# Changing a minibinder against a catechol 2,3-dioxygenase-like enzyme

The target is a catechol 2,3-dioxygenase-like lactoylglutathione lyase family enzyme from Actinomycetota.

Target sequence: MTTHLRSLHAVAIPVTDQDAALGFYRDVLGLTVSLDEHLADDFRWVEVALPDTPVRLALVRAEDGFAAGRDTGIRLMTADAAADHATLTTAGVDVGDLLLWDTAPPMFALRDPDGNTLYVMEPPA

Starting binder sequence: MSLARRIAYGALAFHISRLKREGLSEEDLARAKRRIERRIDFLAEQSDDRVATENLRKLLKAV

Here is the predicted structure of the unmutated complex.
């Protein structure tokens, strides 16, 4: 017995204010808005895209049962973690230490305006 | 509205936006629009989310 699963379409990130979240994900991280539709007075659906994957990040309004300020476990790949760390530090983003390891690619954590944690790392050499 | 329903409506908005960017033939576009409309109708029968379903129909009509 198996499933017929094919791919991962999107991962939802709980945010308290979708405009503020776009101020971070689009304007600071440089992600592209791939979908932004107002479907009702209190219902806006927002997705941001990364350049090398069809997987989207959905910026979903936080509610009971889907609270913001979580460790999302999301790992974003970058071509240059040290450069991104310096840029985000200068921009005032809450970033962790740039971790430089002999046996693993450089990486660091960041937090968005709601305190959600994401990780930035270089691909393996 | 539950998270599950918001995800379902978001998925429909995504599919509609994809139709705007595809170079489908007139026949293929009509077929795809009918399939999406049936999914909107199904969700509308399951809930009182009339504003969301009507806004999705407007988005689809504009394609």
């Amino acid at each position: 017995m198996t499933t017929h699963l094919r791919s991962l379409h999107a991962v939802a990130i709980p945010v308290t204010d979708q405009d503020a979240a776009l101020g971070f994900y689009r304007d600071v991280l440089g992600l592209t808005v791939s979908l932004d539709e107002h479907l009702a007075d209190d219902f806006r659906w927002v997705e941001v895209a990364l350049p090398d994957t069809p997987v989207r990040l959905a910026l979903v309004r936080a509610e009971d049962g889907f609270a913001a300020g979580r460790d999302t476990g999301i790992r974003l790949m970058t071509a240059d973690a040290a450069a991104d760390h310096a840029t985000l530090t200068t921009a005032g983003v809450d970033v962790g230490d740039l971790l430089l390891w002999d046996t693993a690619p450089p990486m660091f954590a960041l937090r968005d305006p709601d305190g959600n944690t994401l990780y930035v790392m270089e691909p393996p050499a | 509205m539950s998270l599950a329903r918001r995800i379902a409506y978001g998925a429909l908005a995504f599919h509609i936006s994809r139709l705007k960017r595809e170079g489908l033939s007139e026949e293929d576009l009509a077929r795809a629009k009918r399939r999406i409309e049936r999914r909107i109708d199904f969700l509308a029968e399951q809930s009182d989310d009339r504003v969301a379903t009507e806004n999705l129909r407007k988005l689809l009509k504009a394609v």

All structures and binding effects described here come from calculation, not from experiment.

## Design 1: Arg6→Asp + Val51→Phe

With Arg6→Asp + Val51→Phe, predicted affinity falls far below that of the starting binder, which remains the template for further changes. In the template's first helix, Arg6 lies against target Phe43, hydrogen-bonds to the backbone of target Arg61 and forms a salt bridge with target Glu63. Val51, in the third helix, touches target Ala40. The variant has no reliable bound model, but aspartate plausibly repels Glu63.

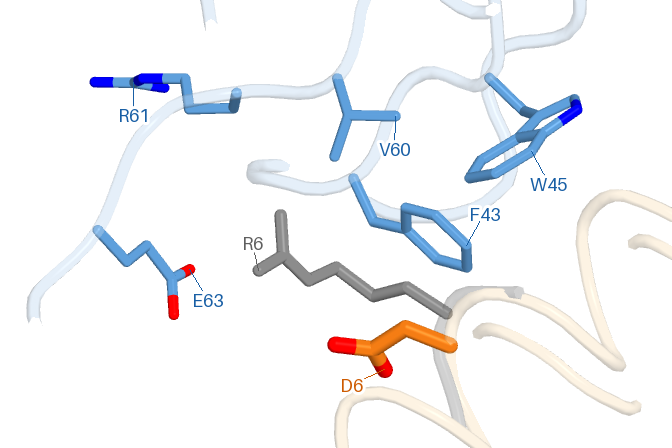
Arg6→Asp, overlaid on the template's pose near target Phe43, Arg61 and Glu63, with the old side chain gray, the new one orange and target residues blue. In every panel, a dashed line is a polar contact in that particular model; the text goes by what most predictions agree on, which may be fewer bonds.

## Design 2: Arg6→Glu + Ala13→Val

The calculation strongly disfavors Arg6→Glu + Ala13→Val and cannot place the binder with confidence. Glutamate is longer than aspartate but brings the same negative charge toward target Glu63. Binder Ala13 only grazes target Leu35 and Glu37, and the effect of valine there cannot be separated out.

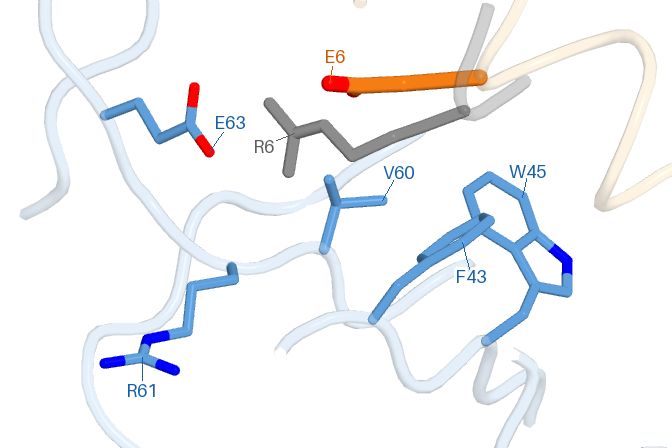
Arg6→Glu, overlaid on the template's pose beside target Phe43, Arg61 and Glu63.

## Design 3: Arg6→Lys + Tyr9→Asp + Ser17→Ile + Leu59→Tyr

These four changes make a much poorer predicted binder, with no dependable pose. Lysine keeps the positive charge at position 6, but aspartate replaces a ring that rests on target Phe43, and a charge likely suits that greasy surface poorly. Larger side chains also replace Ser17, near target Leu35, and Leu59, against target Glu37. Any of these could contribute.

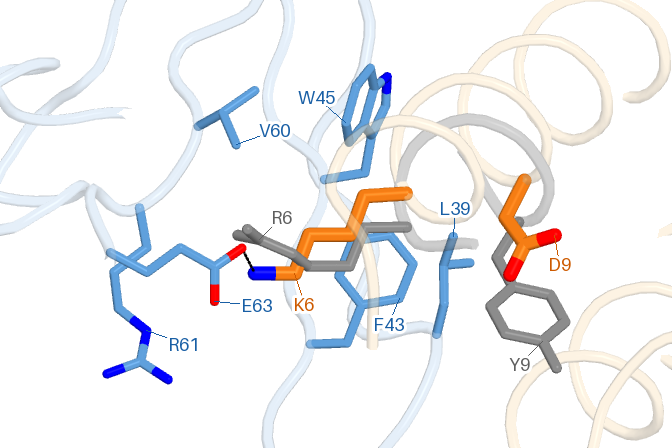
Arg6→Lys and Tyr9→Asp, with target Leu39, Phe43, Trp45 and Glu63.

## Design 4: Gly10→Phe + Ala13→Tyr + Ser17→Val + Val51→Leu

The modelled interaction gets much weaker with this set, and no convincing complex emerges. Binder Gly10, Ala13 and Ser17 line one face of the first helix, each just brushing target Leu35, with Gly10 also near target Trp45. Light contact need not mean spare room: the larger side chains may hold the helix off the target's strands.

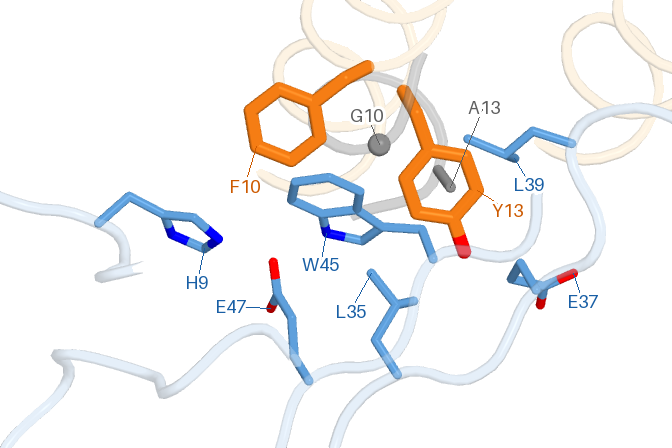
Ala13→Tyr and Gly10→Phe, with target Leu35, Glu37, Leu39 and Trp45.

## Design 5: Phe14→Gln + Ala52→Tyr

Predicted affinity decreases with Phe14→Gln + Ala52→Tyr. Binder Phe14 rests on target His9, whereas glutamine meets target Leu35 and hydrogen-bonds to target Glu47. Tyr52 keeps alanine's contact with target Phe43, reaches target Ala40 and hydrogen-bonds to target Asp42. Binder Ala13 also gains contact with target Leu39. These gains do not explain the decline, though losing the ring against His9 may matter.

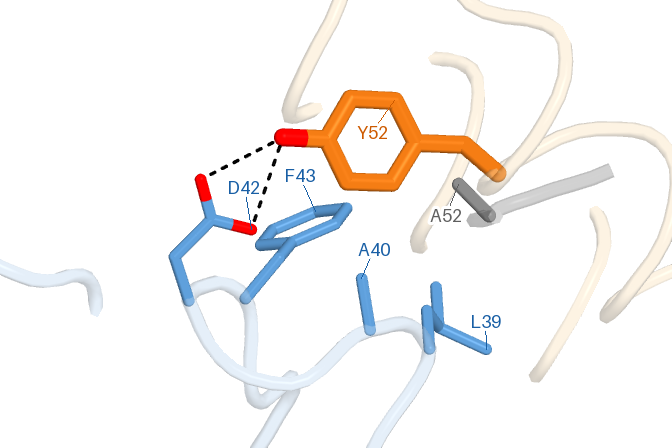
Ala52→Tyr, with target Leu39, Ala40, Asp42 and Phe43.

## Design 6: Arg6→Tyr + Phe14→Asn

Arg6→Tyr + Phe14→Asn is heavily disfavored by the calculation, leaving the binding pose uncertain. A rigid tyrosine may be unable to reach the backbone of target Arg61 as the flexible arginine does. Asparagine, meanwhile, offers target His9 much less surface than phenylalanine.

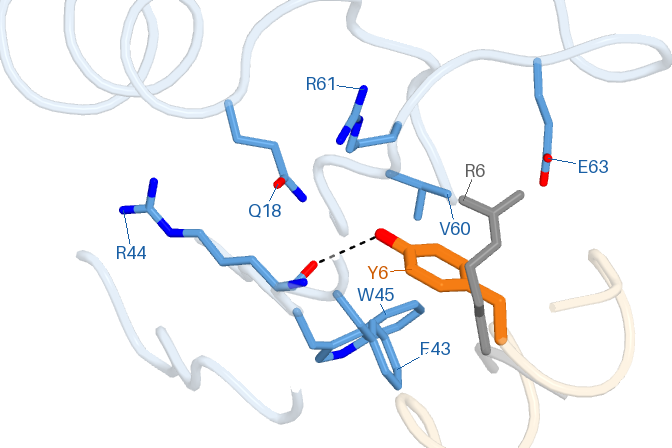
Arg6→Tyr, with target Phe43, Trp45, Val60, Arg61 and Glu63.

## Design 7: Gly10→Ala + Leu29→Ala

Gly10→Ala + Leu29→Ala sharply lowers predicted affinity, and the model settles on no trustworthy pose. Even a methyl group at binder position 10 may be too much beside target Trp45. However, Leu29 in the binder's second helix makes no consistent target contact, and trimming it could instead loosen the binder's own fold.

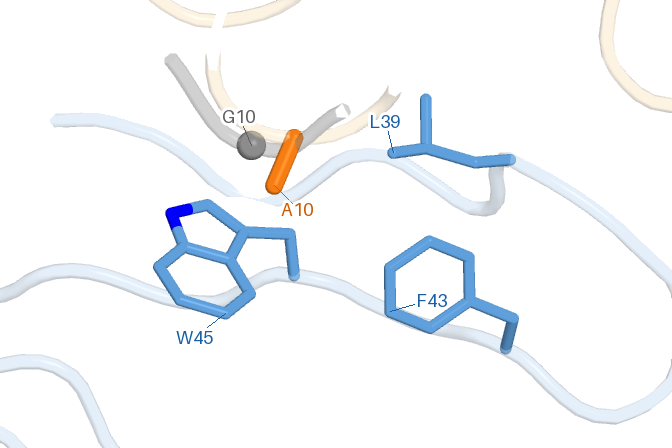
Gly10→Ala, with target Leu39, Phe43 and Trp45.

## Design 8: Tyr9→Leu + Phe14→His

The modelled interaction gets stronger with Tyr9→Leu + Phe14→His, and this design becomes the template. Leucine maintains the contact with target Phe43, so that contact does not require a ring. Binder His14 stays against target His9 and adds packing and a hydrogen bond with target Glu47. Binder Leu3 also gains a backbone hydrogen bond with target Glu63.

Histidine combines a flat ring, like phenylalanine's, with the hydrogen bonding that glutamine offered in design 5. That combination may suit this polar patch, although Leu9 could share the credit.

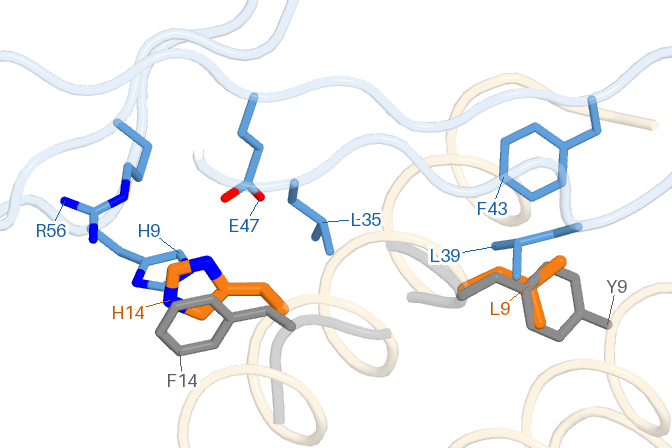
Phe14→His and Tyr9→Leu, with target His9, Leu35, Phe43 and Glu47.

## Design 9: Gly10→Phe + His14→Asn + Arg21→Ser + Asn55→Met

This combination is a far poorer predicted binder than the new template and has no credible pose. In the template, the backbone of Gly10 hydrogen-bonds to target Trp45, a close approach that phenylalanine could obstruct. Asn14 gives up the histidine ring, and methionine's side chain cannot reproduce the hydrogen bond from Asn55 to the backbone of target Leu39. Ser21 removes a positive charge near target Arg56, but any benefit is hidden.

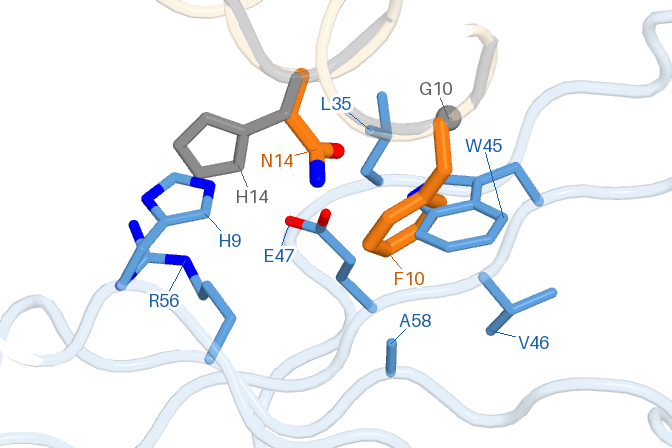
His14→Asn and Gly10→Phe, overlaid on the template's pose near target His9, Trp45 and Glu47.

## Design 10: Ile7→His + Val51→Trp

Predicted affinity drops steeply with Ile7→His + Val51→Trp. Histidine still touches target Trp45, as isoleucine does, but binder Trp51 lies against target Asp41 instead of Ala40. Binder Arg6 gains packing with target Glu63, while Leu3 loses its backbone hydrogen bond to that residue. Trading a small nonpolar partner for an acidic one may be costly, though the contacts hardly explain so large a drop.

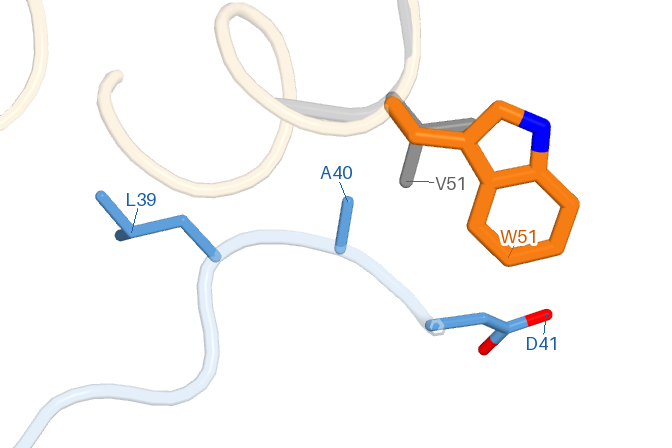
Val51→Trp, with target Leu39, Ala40 and Asp41.

## Design 11: Arg6→Glu + Asn55→Glu

The calculation strongly disfavors Arg6→Glu + Asn55→Glu. Binder Glu6 still touches target Phe43, but loses the hydrogen bond to the backbone of target Arg61, and a like-charge encounter replaces the salt bridge with target Glu63. Binder Glu55 stays against target Leu39 without bonding to its backbone, and Leu3 loses its bond to Glu63. Both glutamates lack a side-chain hydrogen-bond donor, which probably adds to the cost of the repulsion.

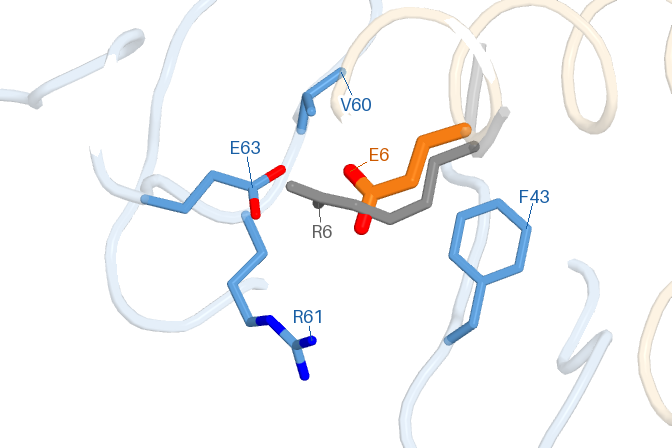
Arg6→Glu, with target Phe43, Val60, Arg61 and Glu63.

## Design 12: Arg6→Asp + His14→Ile

Under Arg6→Asp + His14→Ile, the modelled interaction weakens greatly and the binder's position is unresolved. An acid again replaces the partner of target Glu63. Isoleucine has neither a ring to lay against target His9 nor a polar group for target Glu47, so both sites probably suffer.

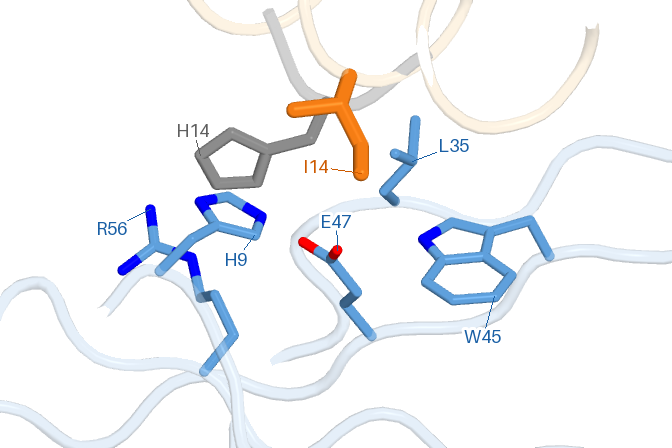
His14→Ile, with target His9, Leu35, Glu47 and Arg56.

## Design 13: Met1→Glu + Ser2→Ile + Ala52→Val + Leu56→Trp

Together these changes yield a much poorer predicted binder that cannot be reliably positioned. At the binder's N terminus, Met1 lies on target Phe43 and Ser2 skims target Glu63, so glutamate puts a charge where a nonpolar contact was. Binder Ala52 and Leu56 both meet target Leu39, and enlarging the pair may overcrowd it.

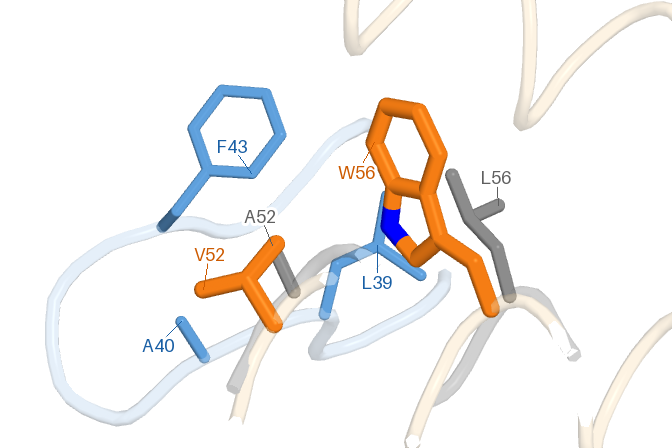
Ala52→Val and Leu56→Trp, with target Leu39, Ala40 and Phe43.

## Design 14: Ser2→Arg + Gly10→Phe

Ser2→Arg + Gly10→Phe brings a large decrease in predicted affinity, without a well-defined complex. Arginine might be expected to suit nearby target Glu63, which makes phenylalanine the likelier problem. Every design so far that replaces binder Gly10 has fared badly, consistent with a tight fit against target Trp45, although none changes it alone.

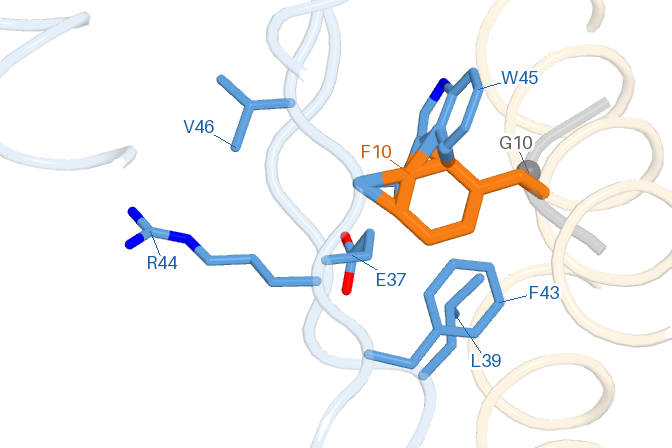
Gly10→Phe, with target Glu37, Leu39, Phe43 and Trp45.

## Design 15: Leu3→Tyr + Ile7→Leu + Leu9→His + Leu59→Phe

This set is strongly disfavored by the calculation, which finds no secure pose. In the template, Leu3 contacts target Phe66, Ile7 target Trp45, Leu9 target Phe43 and Leu59 target Glu37. Three of these aliphatic side chains become rings and the other changes its branching. A poorer fit is plausible, but its source cannot be located.

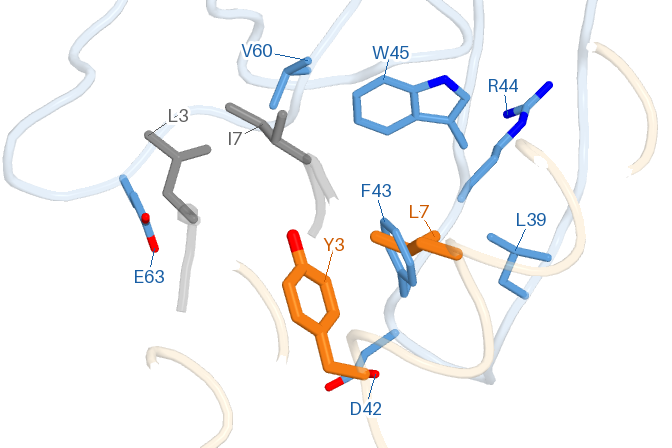
Leu3→Tyr and Ile7→Leu, overlaid on the template's pose near target Phe43, Trp45, Val60 and Glu63.

## Design 16: Arg6→Gln + Ser17→Asp + Asp49→Gln + Asn55→Ser

Predicted affinity increases with these four changes, which are all carried forward. Binder Gln6 keeps the contact with target Phe43 and the hydrogen bond to the backbone of target Arg61, and adds packing against target Val60. The salt bridge with target Glu63 disappears, but so does the positive charge close to Arg61. A neutral donor may therefore suit a site flanked by both charges.

Binder Asp17 makes fuller contact with target Leu35 than serine does, and Ser55 preserves both the packing and the backbone hydrogen bond at target Leu39. Loop position 49 has no consistent target contact before or after, while binder Ile7 loses contact with target Trp45. No single change can be credited with the gain.

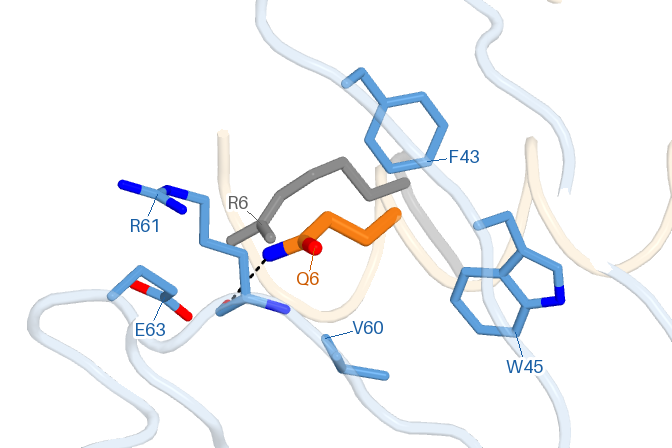
Arg6→Gln, with target Phe43, Val60, Arg61 and Glu63.

## The resulting binder

Design 16 is the best overall, a far better predicted binder than the start, with a confidently modelled interface. It carries Arg6→Gln + Tyr9→Leu + Phe14→His + Ser17→Asp + Asp49→Gln + Asn55→Ser.

Final binder sequence: MSLARQIALGALAHHIDRLKREGLSEEDLARAKRRIERRIDFLAEQSDQRVATESLRKLLKAV

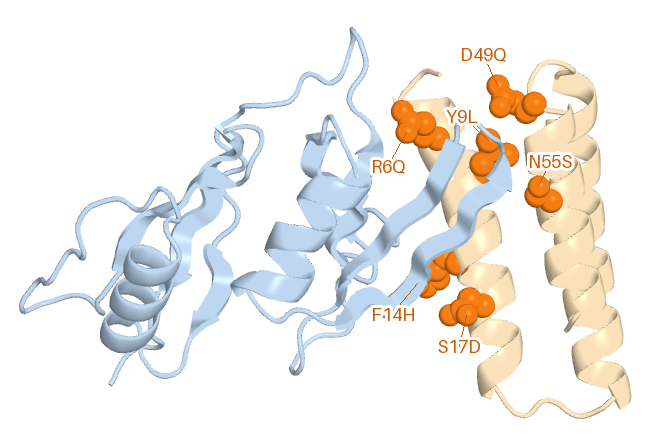
The final complex, with the target pale blue, the binder pale orange and side chains that differ from the start as orange spheres.

## What the predictions favor against this target

The predictions favor nonpolar packing with well-placed hydrogen bonds. Binder Met1, Gln6 and Leu9 gather around target Phe43, and Leu3 meets target Phe66. On the third helix, Val51 touches target Ala40, Ala52 and Leu56 meet target Leu39, and Leu59 rests on target Glu37.

Binder position 6 appears to need a flexible donor for the backbone of target Arg61, while the salt bridge is dispensable. Position 14 does best with histidine, against target His9 and Glu47. Position 55 suits a small donor for the backbone of target Leu39, and position 17 accepts aspartate against target Leu35.

The calculations argue against an acid at binder position 6, any replacement of Gly10, and added bulk at positions 13, 51, 52, 56 and 59. Because every design combines changes, these preferences remain inferences from recurring patterns.